The starting design is a nanobody that sits against a largely helical patch of an Hpt domain-containing protein from Hydrogenophaga. All structures and binding outcomes described here are computed, not measured.

Target sequence: MFDPSKLELLIGPAPDAQRHVLEKLVEELRAALPAMQQACQENQWQVVQNYAHKYRGTSAVVGASSCAEVLGLLEHAIIVSETQPVPQLLASLNEAIANFEHAVIVHLQTLGALNERPDNH

Starting nanobody: QVQLVETGGGLVQAGGSLRLSCAASGNISGINVMGWYRQAPGKQRELVAAILLGFVTVYADSVQGRFTISRDNAKNAVYLQMNSLTPEDTAVYFCNAAKSLPAFLSGEYSYWGQGTQVTVSS

The predicted pose of the binder on its target:
């Protein structure tokens, strides 16, 4: 789920600025996921928690609420030493990122900024 | 109630480098944009660089490729690495912090530091 009203408060209504921030955040989340998965496989729970904490805050501020929720569940699981669900939570994060990316595309199309043409700028 | 303290200014020869730091303190909740403006004698204050959320950067054309802005979220600090300085970079450099990009870019509804002097000699 994605709340565009939070994004508009942060960035303003300009479609090019919104696209730049949202695309960069998706890129950041996509890079973070395999790092968290690797850390999980190596039982480096503090590393997983550090990623989750950082991107939970970032996701919440831009309105990526489903990503923020799953990242919060990851943080909580590690804080209470209940790490068995972490692999499933990382799978849920992958789905949340994909859903967020799709919602971003739809939102930018509504603003007229992403007119099926990401290759022109 | 946000206080910004700039450090790192000084005198440097043309071609040299300086690193400015800006530390934020006070009620920094919701500060999402930080960056730098500068004002040379007799000129209007101009945007130099800004960083949003710690990873989205904006630069003035005149400093692109020479200056780098970064943010340390743990220390609530922003840095400006200035390379290949020329006398045209001589100015008072001001840190600015805002809750949003529009507030930062307007210069209104934002917080300002006192400024730090950068002087680049020929």
């Amino acid at each position: 789920m994605f709340d565009p009203s939070k994004l508009e408060l942060l960035i303003g209504p300009a479609p090019d600025a919104q696209r730049h921030v949202l695309e960069k955040l998706v890129e950041e989340l996509r890079a973070a996921l395999p790092a968290m998965q690797q850390a999980c496989q190596e039982n480096q729970w503090q590393v997983v928690q550090n990623y989750a904490h950082k991107y939970r805050g970032t996701s919440a501020v831009v309105g990526a609420s489903s990503c923020a929720e799953v990242l919060g569940l990851l943080e909580h699981a590690i804080i209470v030493s209940e790490t068995q669900p972490v692999p499933q939570l990382l799978a849920s994060l992958n789905e949340a990122i994909a859903n967020f990316e799709h919602a971003v595309i739809v939102h930018l199309q509504t603003l007229g900024a992403l007119n099926e043409r990401p290759d022109n700028h | 109630q946000v206080q910004l303290v700039e450090t790192g200014g000084g005198l440097v020869q043309a071609g040299g480098s300086l690193r400015l730091s800006c530390a934020a303190s006070g009620n920094i909740s919701g500060i999402n944009v930080m960056g730098w403006y500068r004002q040379a004698p007799g000129k209007q204050r101009e945007l130099v660089a800004a960083i949003l959320l710690g990873f989205v950067t904006v630069y003035a054309d005149s400093v692109q490729g020479r200056f780098t802005i970064s943010r340390d979220n743990a220390k609530n600090a922003v840095y400006l690495q200035m390379n290949s300085l020329t006398p045209e970079d001589t100015a008072v450099y001001f840190c600015n912090a805002a809750k949003s990009l529009p507030a930062f870019l307007s210069g209104e509804y934002s917080y300002w530091g006192q400024g730090t002097q950068v002087t680049v000699s020929s």

Numbering runs sequentially along each chain, not by an antibody scheme. In the binder's CDR1, N32 rests on target L10. In CDR2, L52 meets target L10, I11 and V21, while L53 meets target L10 and V61. Binder F55 lies against target K24, L25, E28 and T58, and binder V56 against target H20, V21 and K24. In CDR3, S100 touches target L10, L101 forms a backbone-to-backbone hydrogen bond with that leucine, and both L101 and P102 contact target I11.

What does F55Q do in the binder's CDR2? This replacement is computed to be unfavorable. The phenylalanine ring lies among target K24, L25, E28 and T58, whereas the glutamine variant cannot be placed reliably. A flexible amide probably substitutes poorly for a broad nonpolar face, since even lysine and glutamate offer hydrocarbon stretches for packing. F55 stays.

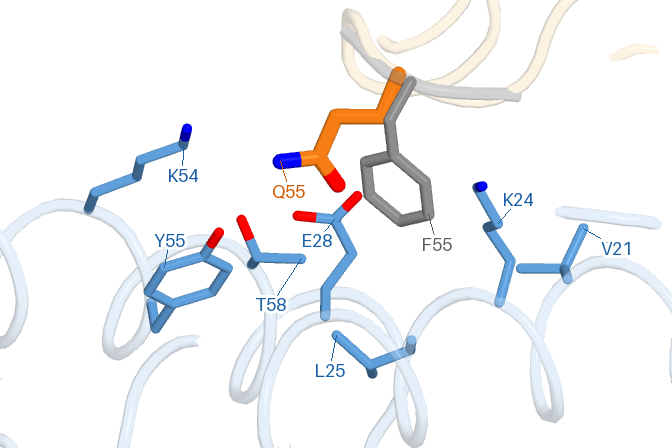
F55Q is overlaid on the earlier pose near target K24, L25, E28 and T58, with the old side chain gray, the new one orange and target residues blue. Dashes in these pictures mark polar contacts in a single prediction; the text counts only contacts that most of the models share.

How does I28T in CDR1 fare? It is computed to be about neutral. Neither side chain makes lasting contact with the target, which may be why the added polarity matters little. Binder L52 loses its contact with target I11 at no evident cost, and the starting design is retained.

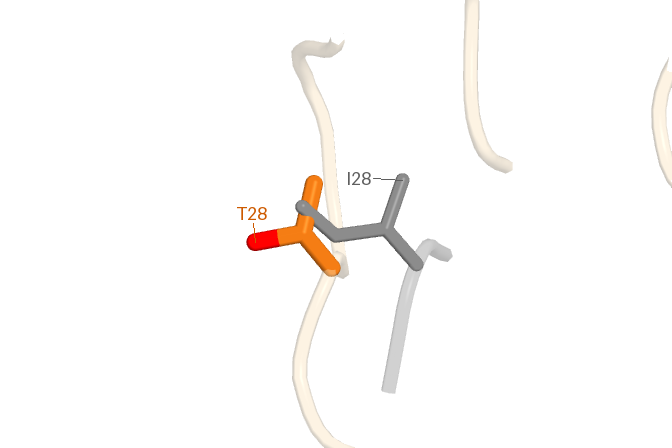
I28T is shown on the binder, with no target residue near enough to draw.

What follows from N32W, also in CDR1? The step is computed to be favorable. Asparagine touches only target L10, while tryptophan keeps that contact and reaches target G57 and V61. Glycine has no side chain, so it plausibly leaves room for a flat ring against the helix. The gain comes even though binder L52 loses target I11 and binder L53 loses target V61. This becomes the best design so far.

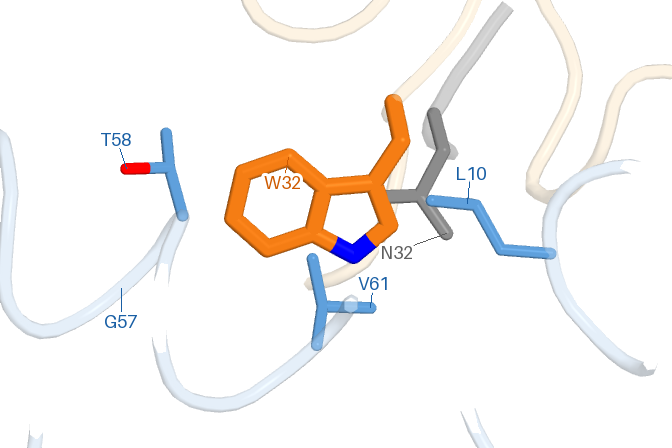
N32W is shown beside target L10, G57, T58 and V61.

With W32 in place, what does L53M do in CDR2? It is computed to be strongly unfavorable. The leucine now nestles against target L10, T58 and V62, and methionine leaves the binding arrangement uncertain. Both are hydrophobic, so the site may need leucine's compact, branched shape. L53 is kept.

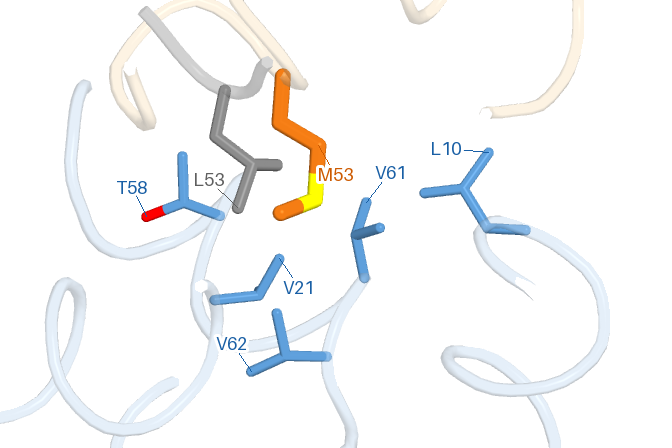
L53M appears among target L10, V21, T58, V61 and V62.

What about V58L in the binder's CDR2? The computed outcome is essentially unchanged. Neither valine nor leucine engages the target steadily, so the extra carbon seems to have nothing to cover. The replacement is not carried forward.

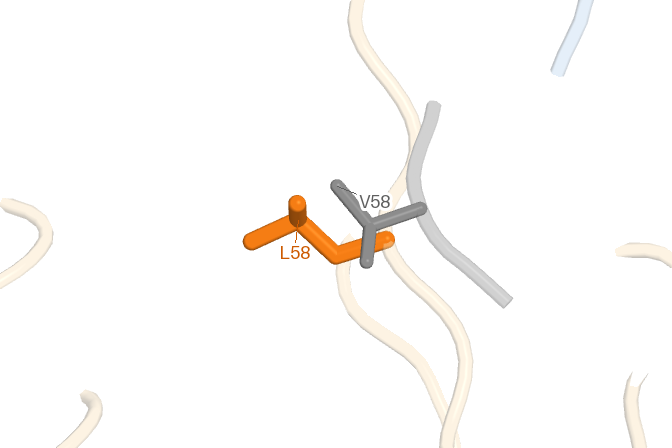
Binder replacement V58L is shown with no target residue in drawing range.

How does the design respond to L52F in CDR2? This is computed to be highly unfavorable. Leucine only grazes target I11 and V21, yet the larger phenylalanine yields no dependable placement. Light contact need not mean spare room, and a rigid ring may crowd its neighbors. The leucine is retained.

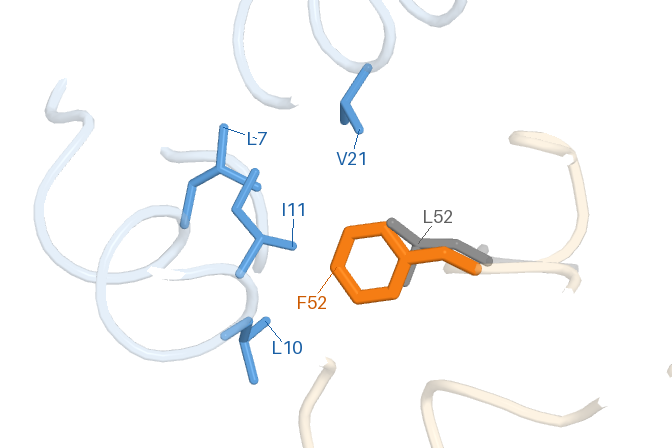
L52F is drawn with target L7, L10, I11 and V21.

What happens with P102V in CDR3? Valine is computed to be far less favorable. Proline rests on target I11, and without it the complex is poorly defined. Valine is also nonpolar, but it lacks the ring that restricts the backbone, which may hold the loop in shape beside binder L101's hydrogen bond. P102 remains.

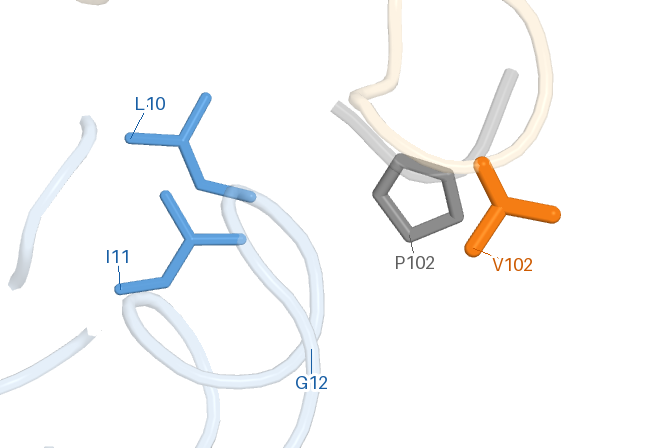
P102V is superimposed on the earlier pose beside target L10, I11 and G12.

Where does F55L leave the binder? Against the best design so far, it is computed to be strongly unfavorable. The ring's contacts with target K24, L25, E28 and T58 give way to an uncertain placement. Leucine preserves nonpolar character, which suggests that phenylalanine's size or flatness matters too. The replacement is dropped.

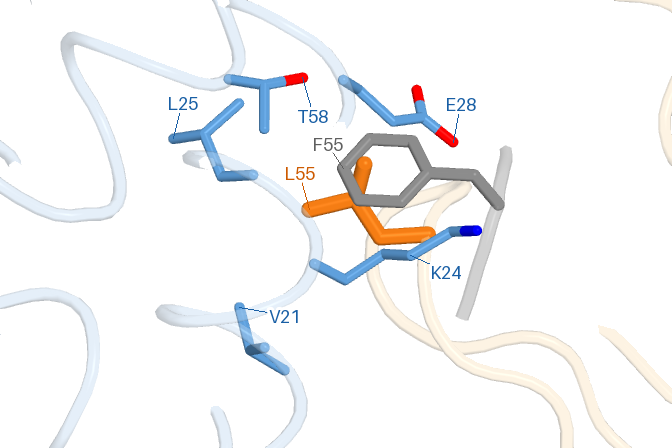
F55L is shown against target V21, K24, L25, E28 and T58.

What is the effect of W32Y in CDR1? It is computed to be very unfavorable. Tryptophan spans target L10, G57 and V61, while the tyrosine variant has no well-defined position. A single ring may cover too little of this patch, or its hydroxyl may be awkward to bury. W32 stays.

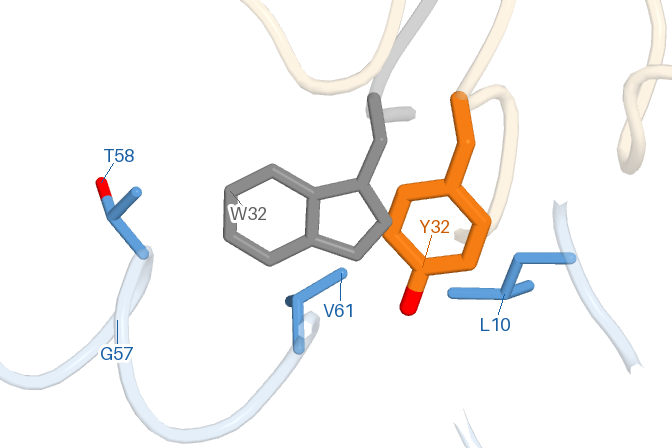
W32Y appears next to target L10, G57, T58 and V61.

How does S100Q in CDR3 turn out? The step is computed to be unfavorable by a wide margin. Serine sits against target L10, and glutamine leaves no trustworthy model of the complex. Its longer side chain might not fit where the two backbones approach closely. The design keeps serine.

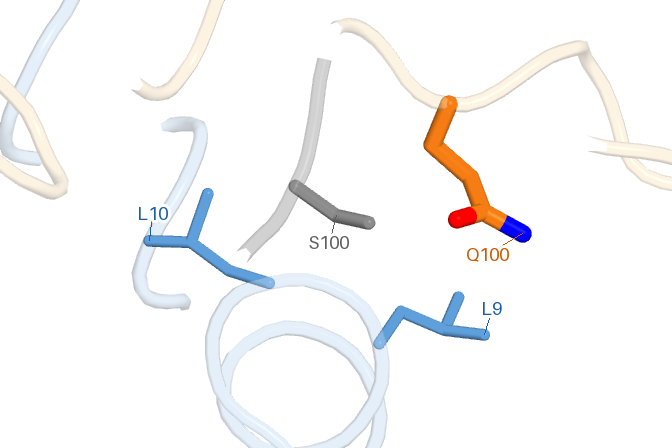
S100Q is laid onto the earlier pose near target L9 and L10.

What does the binder's F55K replacement bring? Lysine is computed to be strongly unfavorable. Target E28 is a potential charge partner, but the phenylalanine also touches target L25, T58 and the positively charged K24. No reliable arrangement emerges with lysine, plausibly because any charge pairing fails to make up for the lost ring. F55 is kept.

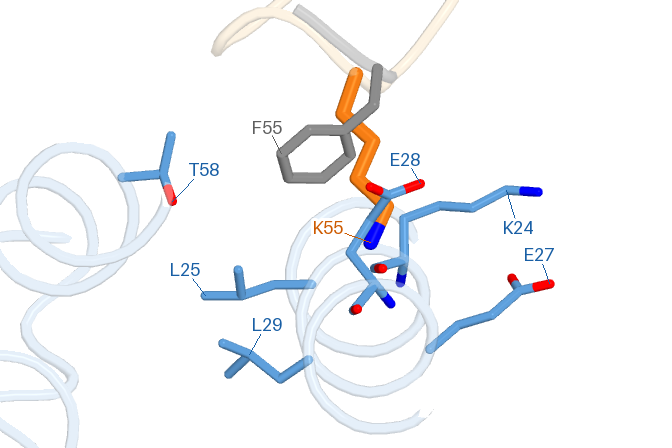
F55K is overlaid on the earlier pose with target K24, L25, E27, E28, L29 and T58.

And L52W in CDR2? This replacement is computed to be highly unfavorable. Leucine's light contact with target I11 and V21 is exchanged for an unresolved binding mode. As with phenylalanine, aromatic bulk seems to be more than the position can hold, and the variant is set aside.

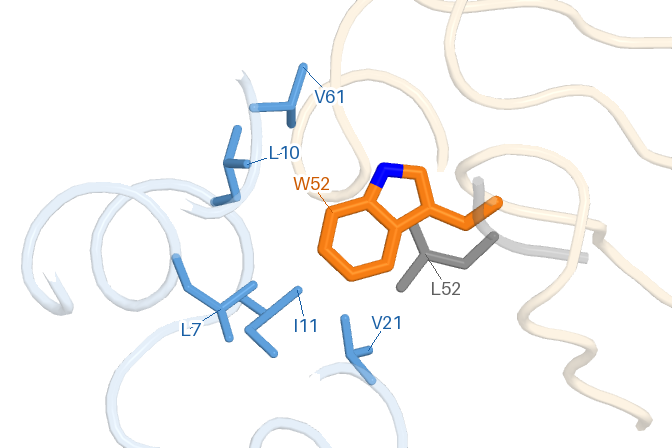
L52W is shown among target L7, L10, I11, V21 and V61.

What comes of S100N in CDR3? Asparagine is computed to be favorable and joins W32 in the best design so far. Both old and new residues touch target L10, so these contacts do not explain the gain. Asparagine is one methylene shorter than glutamine, and their opposite outcomes suggest that the amide's reach matters.

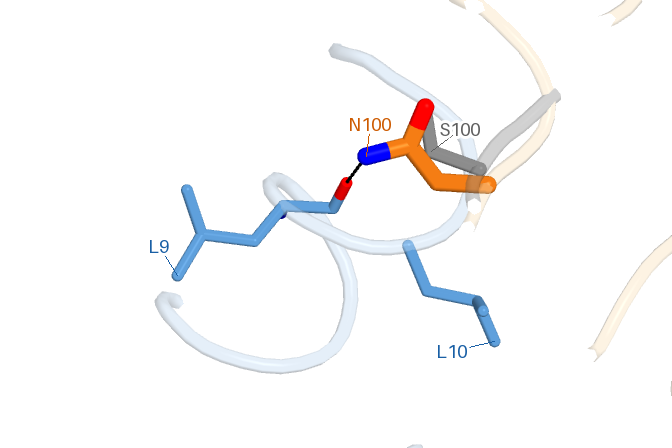
S100N is drawn beside target L9 and L10.

How does L52F behave now that the binder carries N100? Again it is computed to be strongly unfavorable. Leucine still brushes target I11 and V21, and the phenylalanine variant still cannot be positioned with confidence. The CDR3 change apparently does nothing to accommodate the ring, and L52F is discarded.

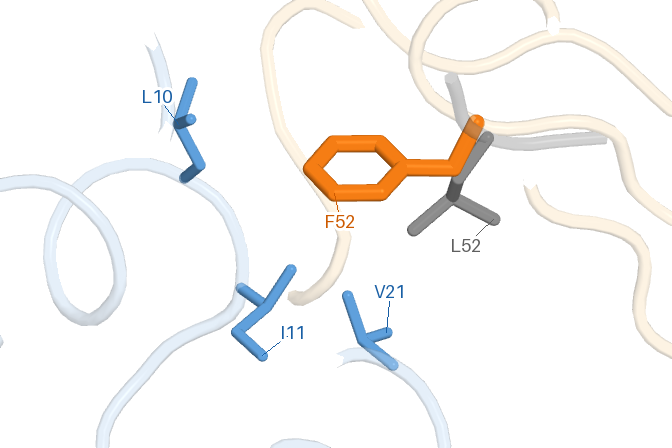
L52F appears with target L10, I11 and V21.

What does W32L do in CDR1? Leucine is computed to be much less favorable. Tryptophan covers target L10, G57, T58 and V61 in this design, and no clear placement survives its removal. Together with the tyrosine result, this suggests a need for the broad double ring. W32 is retained.

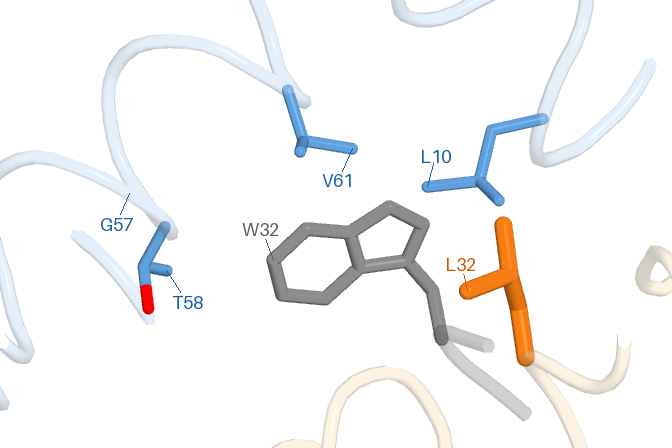
W32L is shown facing target L10, G57, T58 and V61.

How does L52I in CDR2 compare? It is computed to be favorable and is carried forward. Where leucine only skims target I11 and V21, isoleucine settles against I11. The two are the same size, so moving the branch closer to the backbone probably improves the fit without adding bulk.

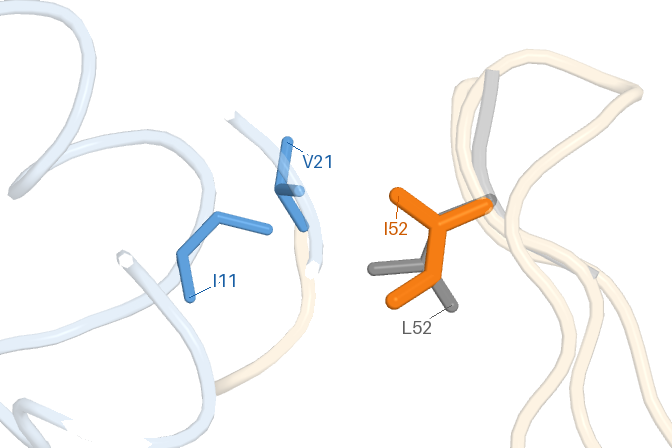
L52I is drawn next to target I11 and V21.

What results from L101F in CDR3? The step is computed to be roughly neutral. Both residues contact target I11 and make the backbone hydrogen bond with target L10. That bond uses no side-chain atoms, which may explain the tolerance. The best design so far keeps L101.

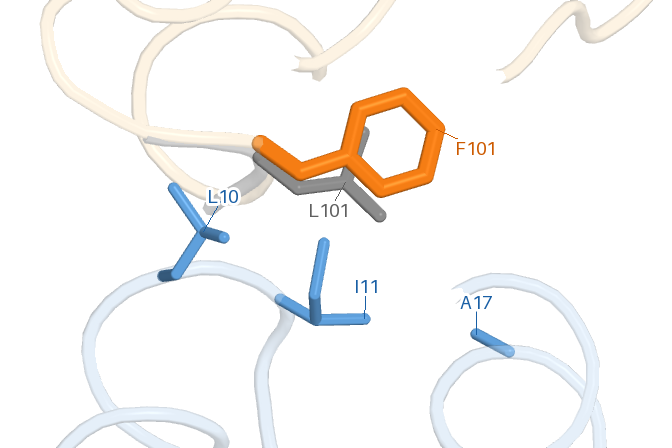
L101F is shown with target L10, I11 and A17.

What about F104Y, farther along CDR3? It is computed to be strongly unfavorable. The phenylalanine has no persistent contact with the target, yet adding a hydroxyl leaves the complex uncertain. The contacts do not account for this, although an effect on loop shape is possible. F104 stays.

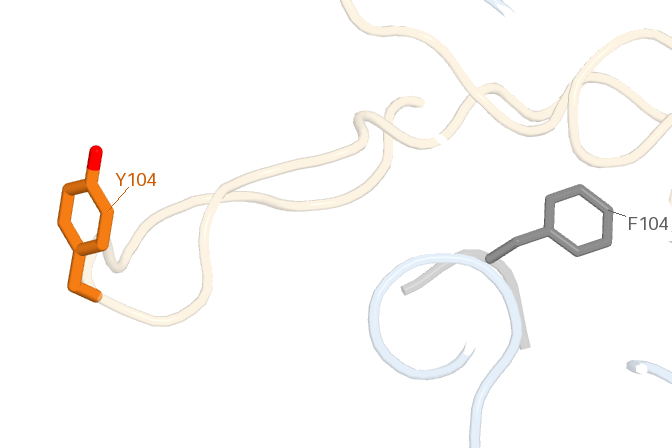
F104Y is superimposed on the earlier pose, with no target residue close enough to draw.

The best design overall carries N32W, L52I and S100N, and it is computed to be far more favorable than the start.

Final nanobody: QVQLVETGGGLVQAGGSLRLSCAASGNISGIWVMGWYRQAPGKQRELVAAIILGFVTVYADSVQGRFTISRDNAKNAVYLQMNSLTPEDTAVYFCNAAKNLPAFLSGEYSYWGQGTQVTVSS

Its interface is predicted with confidence and includes two hydrogen bonds not seen at the start: binder N100 bonds to the backbone of target L9, and the backbone of binder T57 bonds to target H20.

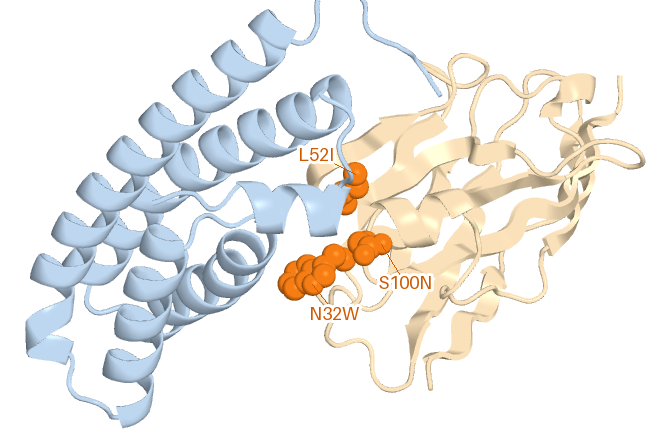
The whole final complex shows the target in pale blue and the binder in pale orange, with side chains that differ from the start as orange spheres.

Against this target, the predictions favor closely fitted nonpolar side chains around target L10, I11 and the neighboring helical surface. Two binder aromatics supply broad contacts: tryptophan at 32 over target L10, G57, T58 and V61, and phenylalanine at 55 against target K24, L25, E28 and T58. Branched aliphatic residues fill in around them, with isoleucine preferred at binder position 52, leucine at 53, and the unvaried V56 resting on target H20, V21 and K24. In CDR3, the predictions favor asparagine at 100, a backbone hydrogen bond from 101, where leucine and phenylalanine serve about equally, and proline at 102.

They disfavor aromatic bulk at binder position 52, methionine at 53, glutamine at 100, valine at 102, smaller side chains such as tyrosine or leucine in place of W32, and loss of the ring at 55. Away from the interface, the replacements at binder positions 28 and 58 offer no predicted gain, while F104Y warns that a residue with no steady target contact may still be costly to change.